# A minibinder against a Sphingomonadales transcriptional repressor

The target is a transcriptional repressor from Sphingomonadales.

Target sequence: MVRAMTSWRSKPARRRNPQEIEALVLEAIAAADGPISAYDIADVTSRAGSPLVPNQVYRTLGRLIEQGRVQRIESLNAYLLRDNDADACMICNDCHRVRLFDVPELRAIMSRAAGAAGFSLEQHVIEIHGHCATCSADLHNSEPISRSKSTEDHHARQSG

Starting binder: GEGHLKYSAEDAEHLIEDVRAAIRYARRLASSGNLTEKAFRRSYAEMLRLFNFIKRNKESFEDYPESYRRLYRTAAAALDEIVRIYEESLRQ

Predicted starting complex, target first:
Amino acid sequence: MVRAMTSWRSKPARRRNPQEIEALVLEAIAAADGPISAYDIADVTSRAGSPLVPNQVYRTLGRLIEQGRVQRIESLNAYLLRDNDADACMICNDCHRVRLFDVPELRAIMSRAAGAAGFSLEQHVIEIHGHCATCSADLHNSEPISRSKSTEDHHARQSG
Amino acid sequence: GEGHLKYSAEDAEHLIEDVRAAIRYARRLASSGNLTEKAFRRSYAEMLRLFNFIKRNKESFEDYPESYRRLYRTAAAALDEIVRIYEESLRQ
């Protein structure tokens, strides 16, 4: 990284068109281990030598969402690549890992309800919060939690 | 280094909204009884990363010092607020 070596006679920085910026943002999202925030995208692209300001990232995310290539996880204010076959996501409240899945029966129900109300359904977002298997194992296998005063609510196992 | 990026007042507003979104998430977890210690540590760490990003980019806001002060103040207060939300949730 030798950005300080720019001479007064070197060519000016090349202006990037929208598609080049989209590729940078998509690459950052695809490389992330899970949903990534807009500011983390800005940080990652800067570290890779292709800096973007937050406003460029937000505008680009908006276009990518409209194109159906990226989806926002509303509750995490973070982004991942859209799976057009998935209707819903499961979010671990502890580690923030996200799993996408399809619920076609629910889609049909929502479409029918929207139609009955005279509403043109264009898209829906279903976010389910809970604990992933790894984090659930930590909760049940580490220490039994004394939730109530005298309940015999034992998760006590000799081993996890 | 030299030639740092210039951020605008709009950039500050986007980051303020990111800070506010993190607070709303923590409150929702707390109010539903789901703000575990692990979830709290994750929320705090994520807010701290955002706060550090804001601090690292102070010079990028040199043309908008009032926007930066508002952003900084909002993020600093949010760190305290996440702790307060968690502490209150422990008393339920």

All structures and binding outcomes here are computed, not measured.

## Helix 1 at the target's Asn55 and Tyr58

Round 1 makes H14L. The binder's His14 hydrogen-bonds to target Asn55 and lies against both it and Tyr58. Compared with the starting design, the variant shows a large gain in predicted affinity. Leucine keeps both neighbours without the hydrogen bond, while binder Phe53 loses touch with target Ala42. Perhaps leucine is cheaper to bury in this setting, though the contacts alone don't explain so large a gain. H14L enters the baseline.

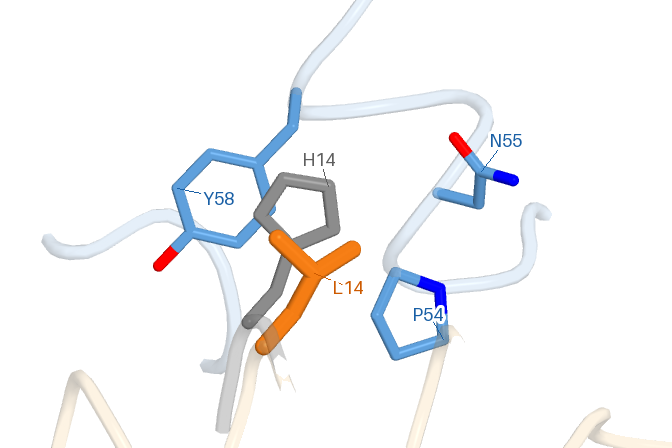
H14L beside target Pro54, Asn55 and Tyr58, with the old side chain gray, the new one orange and target residues blue. In every panel, a dashed line is a polar contact in that particular model; the discussion ignores those that don't recur across predictions.

## Helix 2 and the preceding loop

Round 2 makes R42A. In helix 2, the binder's Arg42 lies along target Asp94, Cys95 and His96, hydrogen-bonding to the Cys95 backbone. The effect on predicted binding is to reduce it sharply. The model no longer places the binder reliably, probably because alanine is too short to cover this patch. Arginine stays.

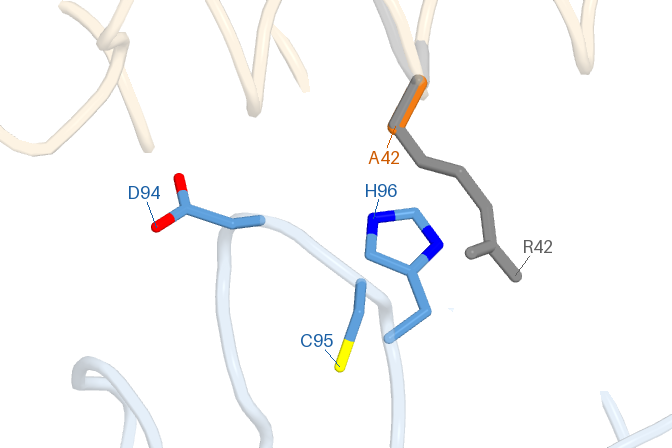
R42A, overlaid on the earlier pose, with target Asp94, Cys95 and His96.

Round 3 makes N34Y in the loop before helix 2, where the binder's Asn34 only grazes target Asn93 and His131. Against the baseline, this greatly lowers predicted affinity, and no convincing complex emerges. Such slight contacts don't explain the loss; the loop may not accommodate a bulky ring. The change is dropped.

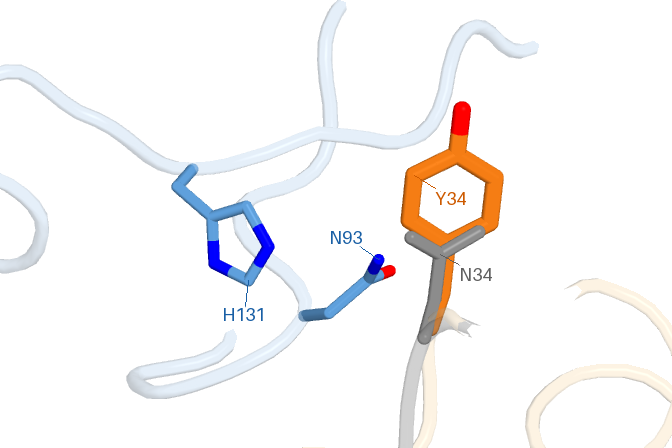
N34Y, overlaid on the earlier pose, with target Asn93 and His131.

Round 4 makes F53L in helix 2, where the binder's Phe53 rests against target Tyr39 and Asp43. The variant is predicted to underperform the baseline by a wide margin. Its placement is uncertain, but the loss suggests that this surface needs a broad, flat ring and that hydrophobicity alone won't do. Phenylalanine stays.

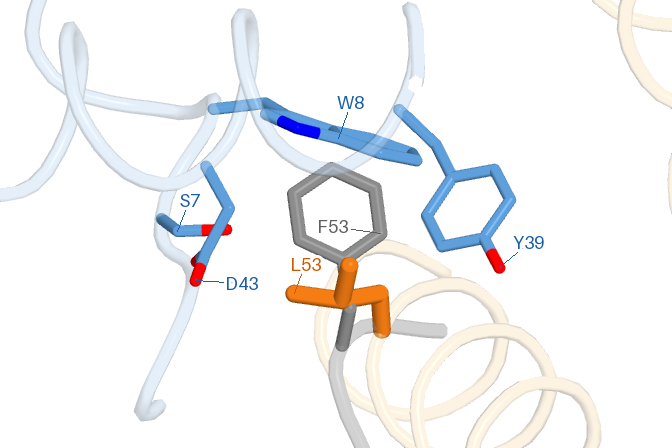
F53L with target Ser7, Trp8, Tyr39 and Asp43.

## The contact faces of both helices

Round 5 makes A21H in helix 1, where the binder's Ala21 touches only target Asn77. Compared with the baseline, this binder gains predicted affinity. Histidine reaches across target Ser75, Leu76 and Asn77 and hydrogen-bonds to the Glu74 backbone, apparently filling space that alanine leaves empty. Elsewhere, binder Phe53 regains target Ala42, while binder Tyr25 and Arg42 lose packing against target His129 and Cys95, respectively. A21H is carried forward.

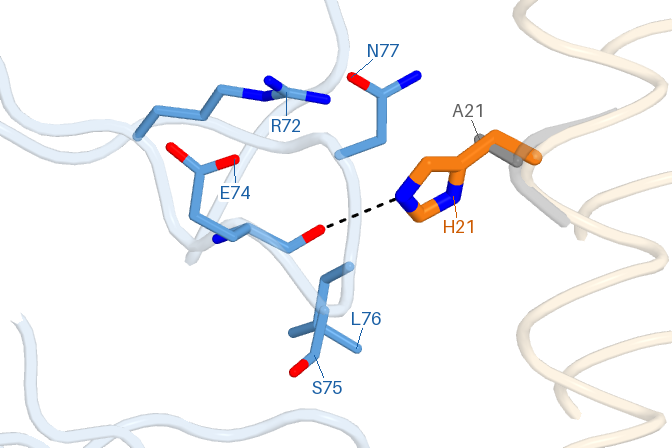
A21H with target Arg72, Glu74, Ser75, Leu76 and Asn77.

Round 6 combines Y7F, A39G and F53Y. The binder's Tyr7, in the N-terminal loop, sits on target Val53 and Pro54. Its Ala39 makes a backbone hydrogen bond to target Asp94, and its Phe53 covers target Tyr39, Ala42 and Asp43. Together the changes improve predicted binding.

Binder Phe7 keeps the same partners, Gly39 merely brushes target Asn93 and Asp94, and Tyr53 retains target Tyr39 and Asp43. Binder Asp11, Thr36 and Arg42 add packing against target Val53, Asp94 and Cys95, respectively. Phenylalanine may better suit the nonpolar patch, or glycine may let helix 2 settle closer, but this round cannot apportion credit. All three join the baseline.

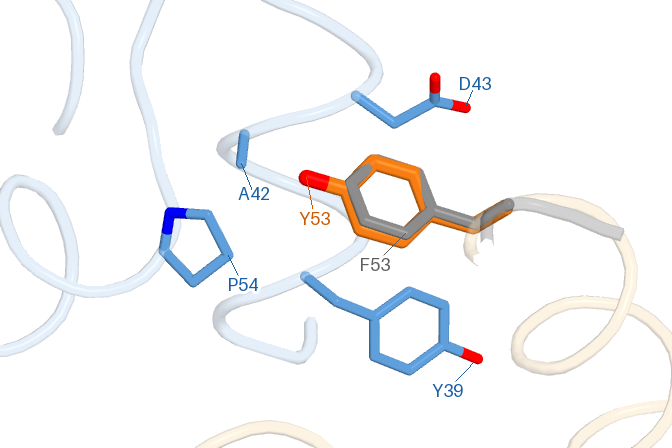
F53Y with target Tyr39, Ala42, Asp43 and Pro54.

Round 7 combines F7H, R42N and Y53F. The binder's Phe7 meets target Val53 and Pro54, its Arg42 meets Cys95 and His96, and its Tyr53 meets Tyr39 and Asp43. The set lowers predicted affinity far below baseline, leaving no dependable pose. A polar ring on a nonpolar patch and a shortened side chain at binder position 42 are both plausible causes. None is kept.

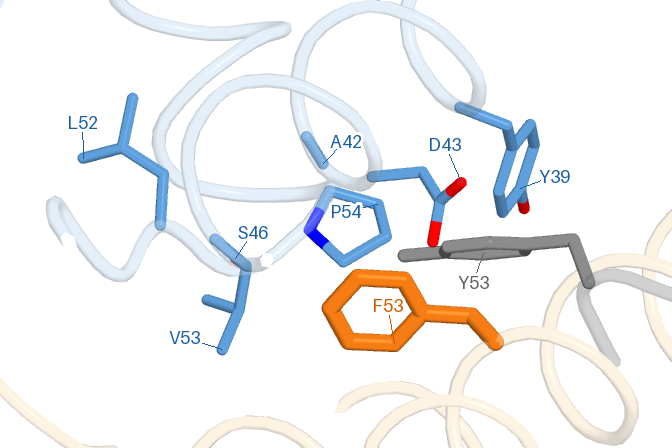
Y53F with nearby target residues, including Tyr39, Ala42, Asp43 and Pro54.

## The start of helix 2

Round 8 makes E37D, at a binder glutamate with no steady target contact. The variant roughly matches the baseline in predicted binding. Aspartate finds no lasting partner either, so shortening the acid seems immaterial. Glutamate stays.

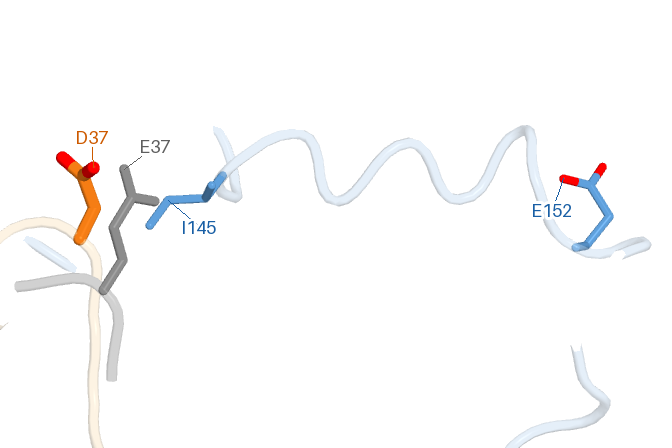
E37D with target Ile145 and Glu152.

Round 9 tries E37M at the same unengaged glutamate. Compared with the baseline, predicted affinity is essentially unchanged. Methionine also makes no persistent contact, suggesting that the charge here contributes little. It is not adopted.

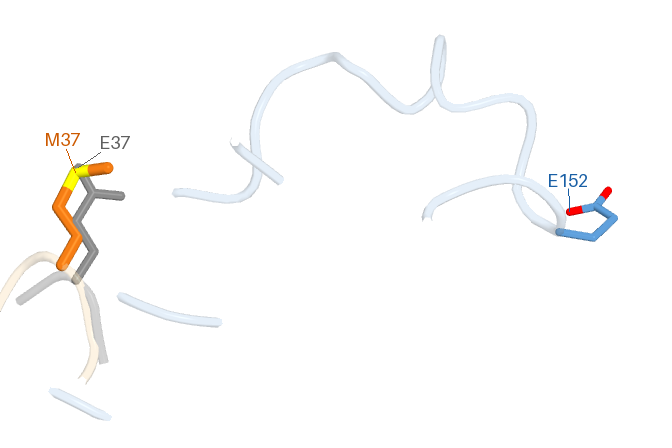
E37M with target Glu152.

## The N-terminal loop and the helical faces

Round 10 combines L5F, Y25H and N34S. The binder's Leu5 touches target Pro51 and Val53. Its Tyr25, in helix 1, lies against target Ser75, Leu76 and His96 and hydrogen-bonds to Asn93, while its Asn34 skims Asn93 and His131. The set does essentially nothing to predicted binding and is left out.

Binder Phe5 now meets target Ser46 and Pro51. His25 keeps target Leu76 and hydrogen-bonds to His96 and the Ser75 backbone, while binder Ser34 remains peripheral. The new contacts may simply compensate for those lost.

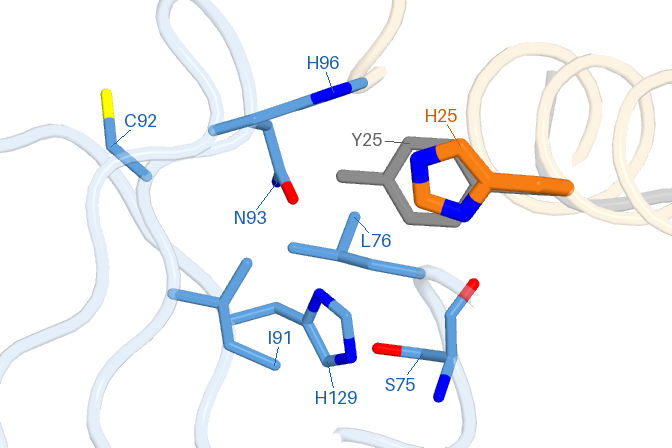
Y25H with nearby target residues, including Ser75, Leu76, Asn93 and His96.

Round 11 makes Y53F alone, where the binder's tyrosine rests on target Tyr39 and Asp43. This keeps predicted affinity around baseline. Phenylalanine holds both contacts and adds target Ala42. The ring seems to matter more than the hydroxyl, which points to Y7F, A39G or both for the gain in round 6. Tyrosine stays.

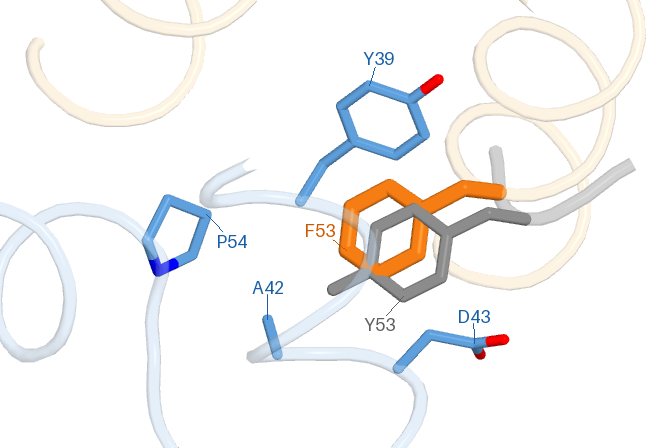
Y53F with target Tyr39, Ala42, Asp43 and Pro54.

Round 12 makes G1R at the binder's N-terminus, where glycine has no stable partner on the target. The variant is predicted to be about level with the baseline. Arginine is equally unengaged, presumably too far from the interface to matter, and is not kept.

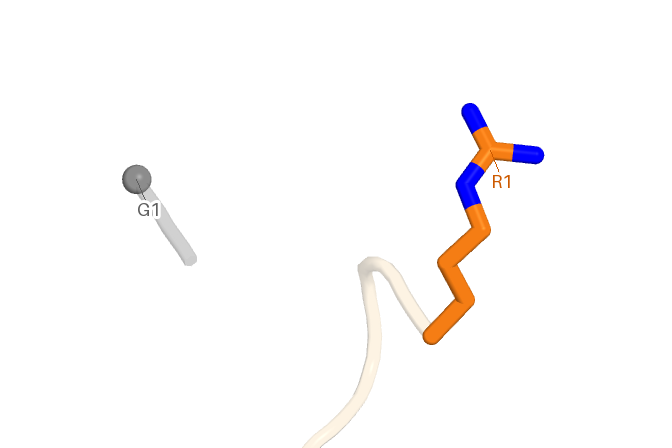
G1R, with the old binder overlaid on the new pose and no target residue close enough to draw.

Round 13 combines F7L, G39E and R42Y. The binder's Phe7 covers target Val53 and Pro54, and its Gly39 grazes Asn93 and Asp94. Its Arg42 lies against target Cys95 and His96, hydrogen-bonding to the Cys95 backbone. Compared with the baseline, this binder loses predicted affinity.

Binder Leu7 keeps only target Val53. Binder Glu39 and Tyr42 both meet target His96, the glutamate with a hydrogen bond, but the hold on Cys95 is gone. Binder Tyr25 and Leu29 also lose target Asn93, and Tyr25 comes off His96. These losses probably outweigh the new bond, though no single change can be blamed. The set is dropped.

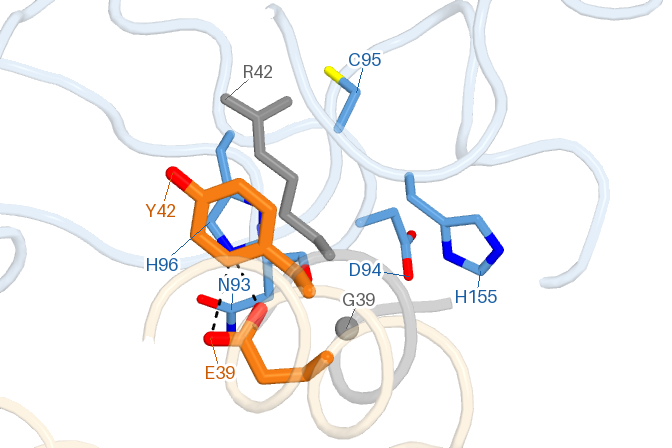
R42Y and G39E with target Asn93, Asp94, Cys95, His96 and His155.

Round 14 makes L5I, where the binder's leucine leans on target Pro51 and Val53. The effect on predicted binding is negligible. Isoleucine keeps both and adds target Leu52, while binder Glu46 loses its packing against target His96. This loop site seems to accept several hydrophobic shapes. Leucine stays.

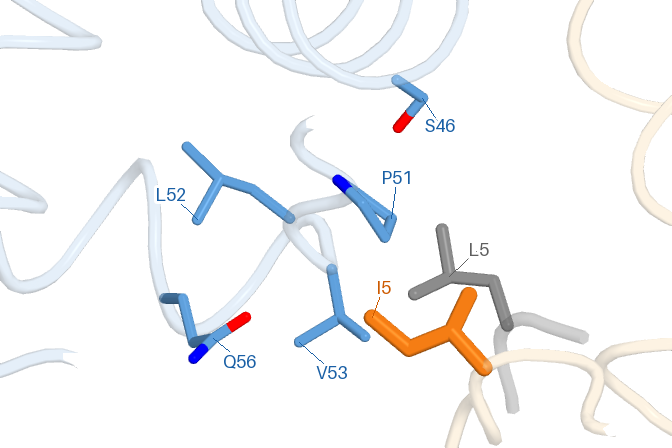
L5I with target Ser46, Pro51, Leu52, Val53 and Gln56.

Round 15 combines L14H, R42M and E46K. The binder's Leu14 sits on target Asn55 and Tyr58, and its Arg42 on Cys95 and His96. Its Glu46 touches and hydrogen-bonds to target His96, with a backbone hydrogen bond to Tyr39. The set leaves predicted affinity near baseline and is not adopted.

Binder His14 recovers its bond to target Asn55, Met42 keeps arginine's packing without its hydrogen bond, and Lys46 reproduces glutamate's contacts. Reach may therefore matter more than charge at binder positions 42 and 46. Undoing round 1 brings no net loss, so either the other changes compensate or leucine's advantage depends on context.

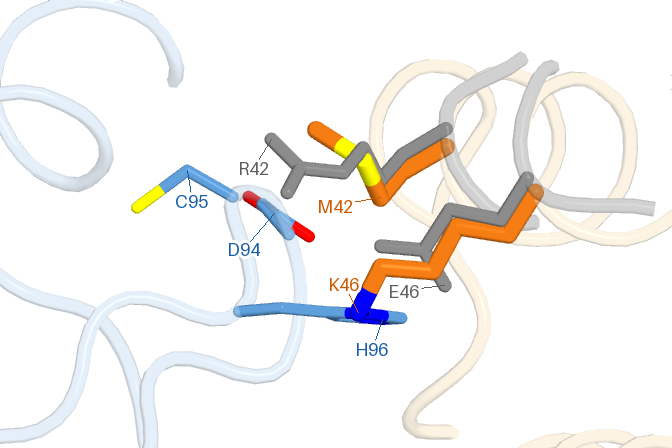
R42M and E46K with target Asp94, Cys95 and His96.

Round 16 combines K6I, L50I and E87K. The binder's Lys6 brushes target Val53, its Leu50 rests on target Tyr39, and its Glu87, in helix 3, has no regular target contact. The variant approximately matches the baseline in predicted binding. Binder Ile6 reaches target Arg9, Ile50 keeps target Tyr39, and Lys87 stays unengaged. The central packing appears preserved, and the baseline is unchanged.

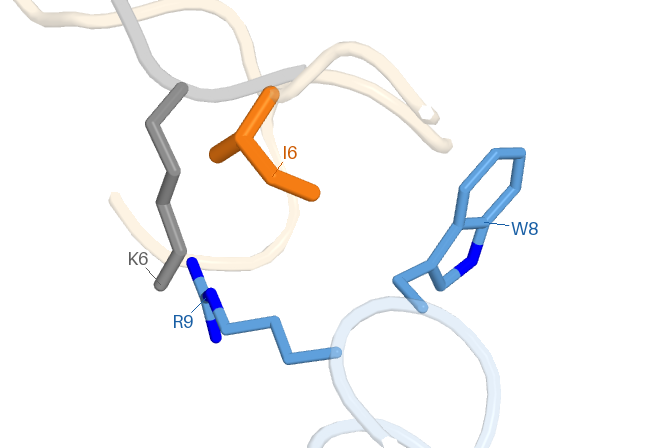
K6I with target Trp8 and Arg9.

## The whole interface

The best design comes from round 6 and carries Y7F, H14L, A21H, A39G and F53Y. Its interface is confidently modelled, and its predicted binding is far better than the starting design's.

Final binder: GEGHLKFSAEDAELLIEDVRHAIRYARRLASSGNLTEKGFRRSYAEMLRLFNYIKRNKESFEDYPESYRRLYRTAAAALDEIVRIYEESLRQ

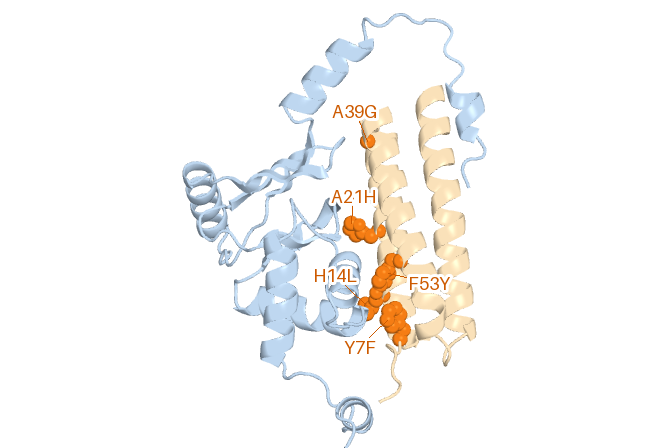
The final complex, with the target pale blue, the binder pale orange and side chains that differ from the start as orange spheres.

In the binder's N-terminal loop, the predictions favor hydrophobic side chains over target Pro51, Val53 and Pro54. Position 5 is permissive, and position 7 appears to suit phenylalanine, though it never changes alone. Along helix 1, they favor leucine at 14 against target Asn55 and Tyr58, at least in the starting context, and histidine at 21 reaching the target's Glu74 backbone. Binder Asp11 and Asp18, both untested, add hydrogen bonds, as does Tyr25.

On helix 2, the predictions favor a long, flexible side chain at 42 across target Cys95 and His96, and an aromatic ring at 53 against target Tyr39 and Asp43, with an aliphatic neighbour at 50. Binder Lys38, Arg49 and Arg56 form modelled salt bridges to target Asp138, Asp40 and Asp43, although no round probes them.

The changes to avoid are truncating binder position 42, removing the ring at 53 and putting a bulky ring at 34. Those tried at positions 1 and 37, which make no steady contact, bring no predicted benefit.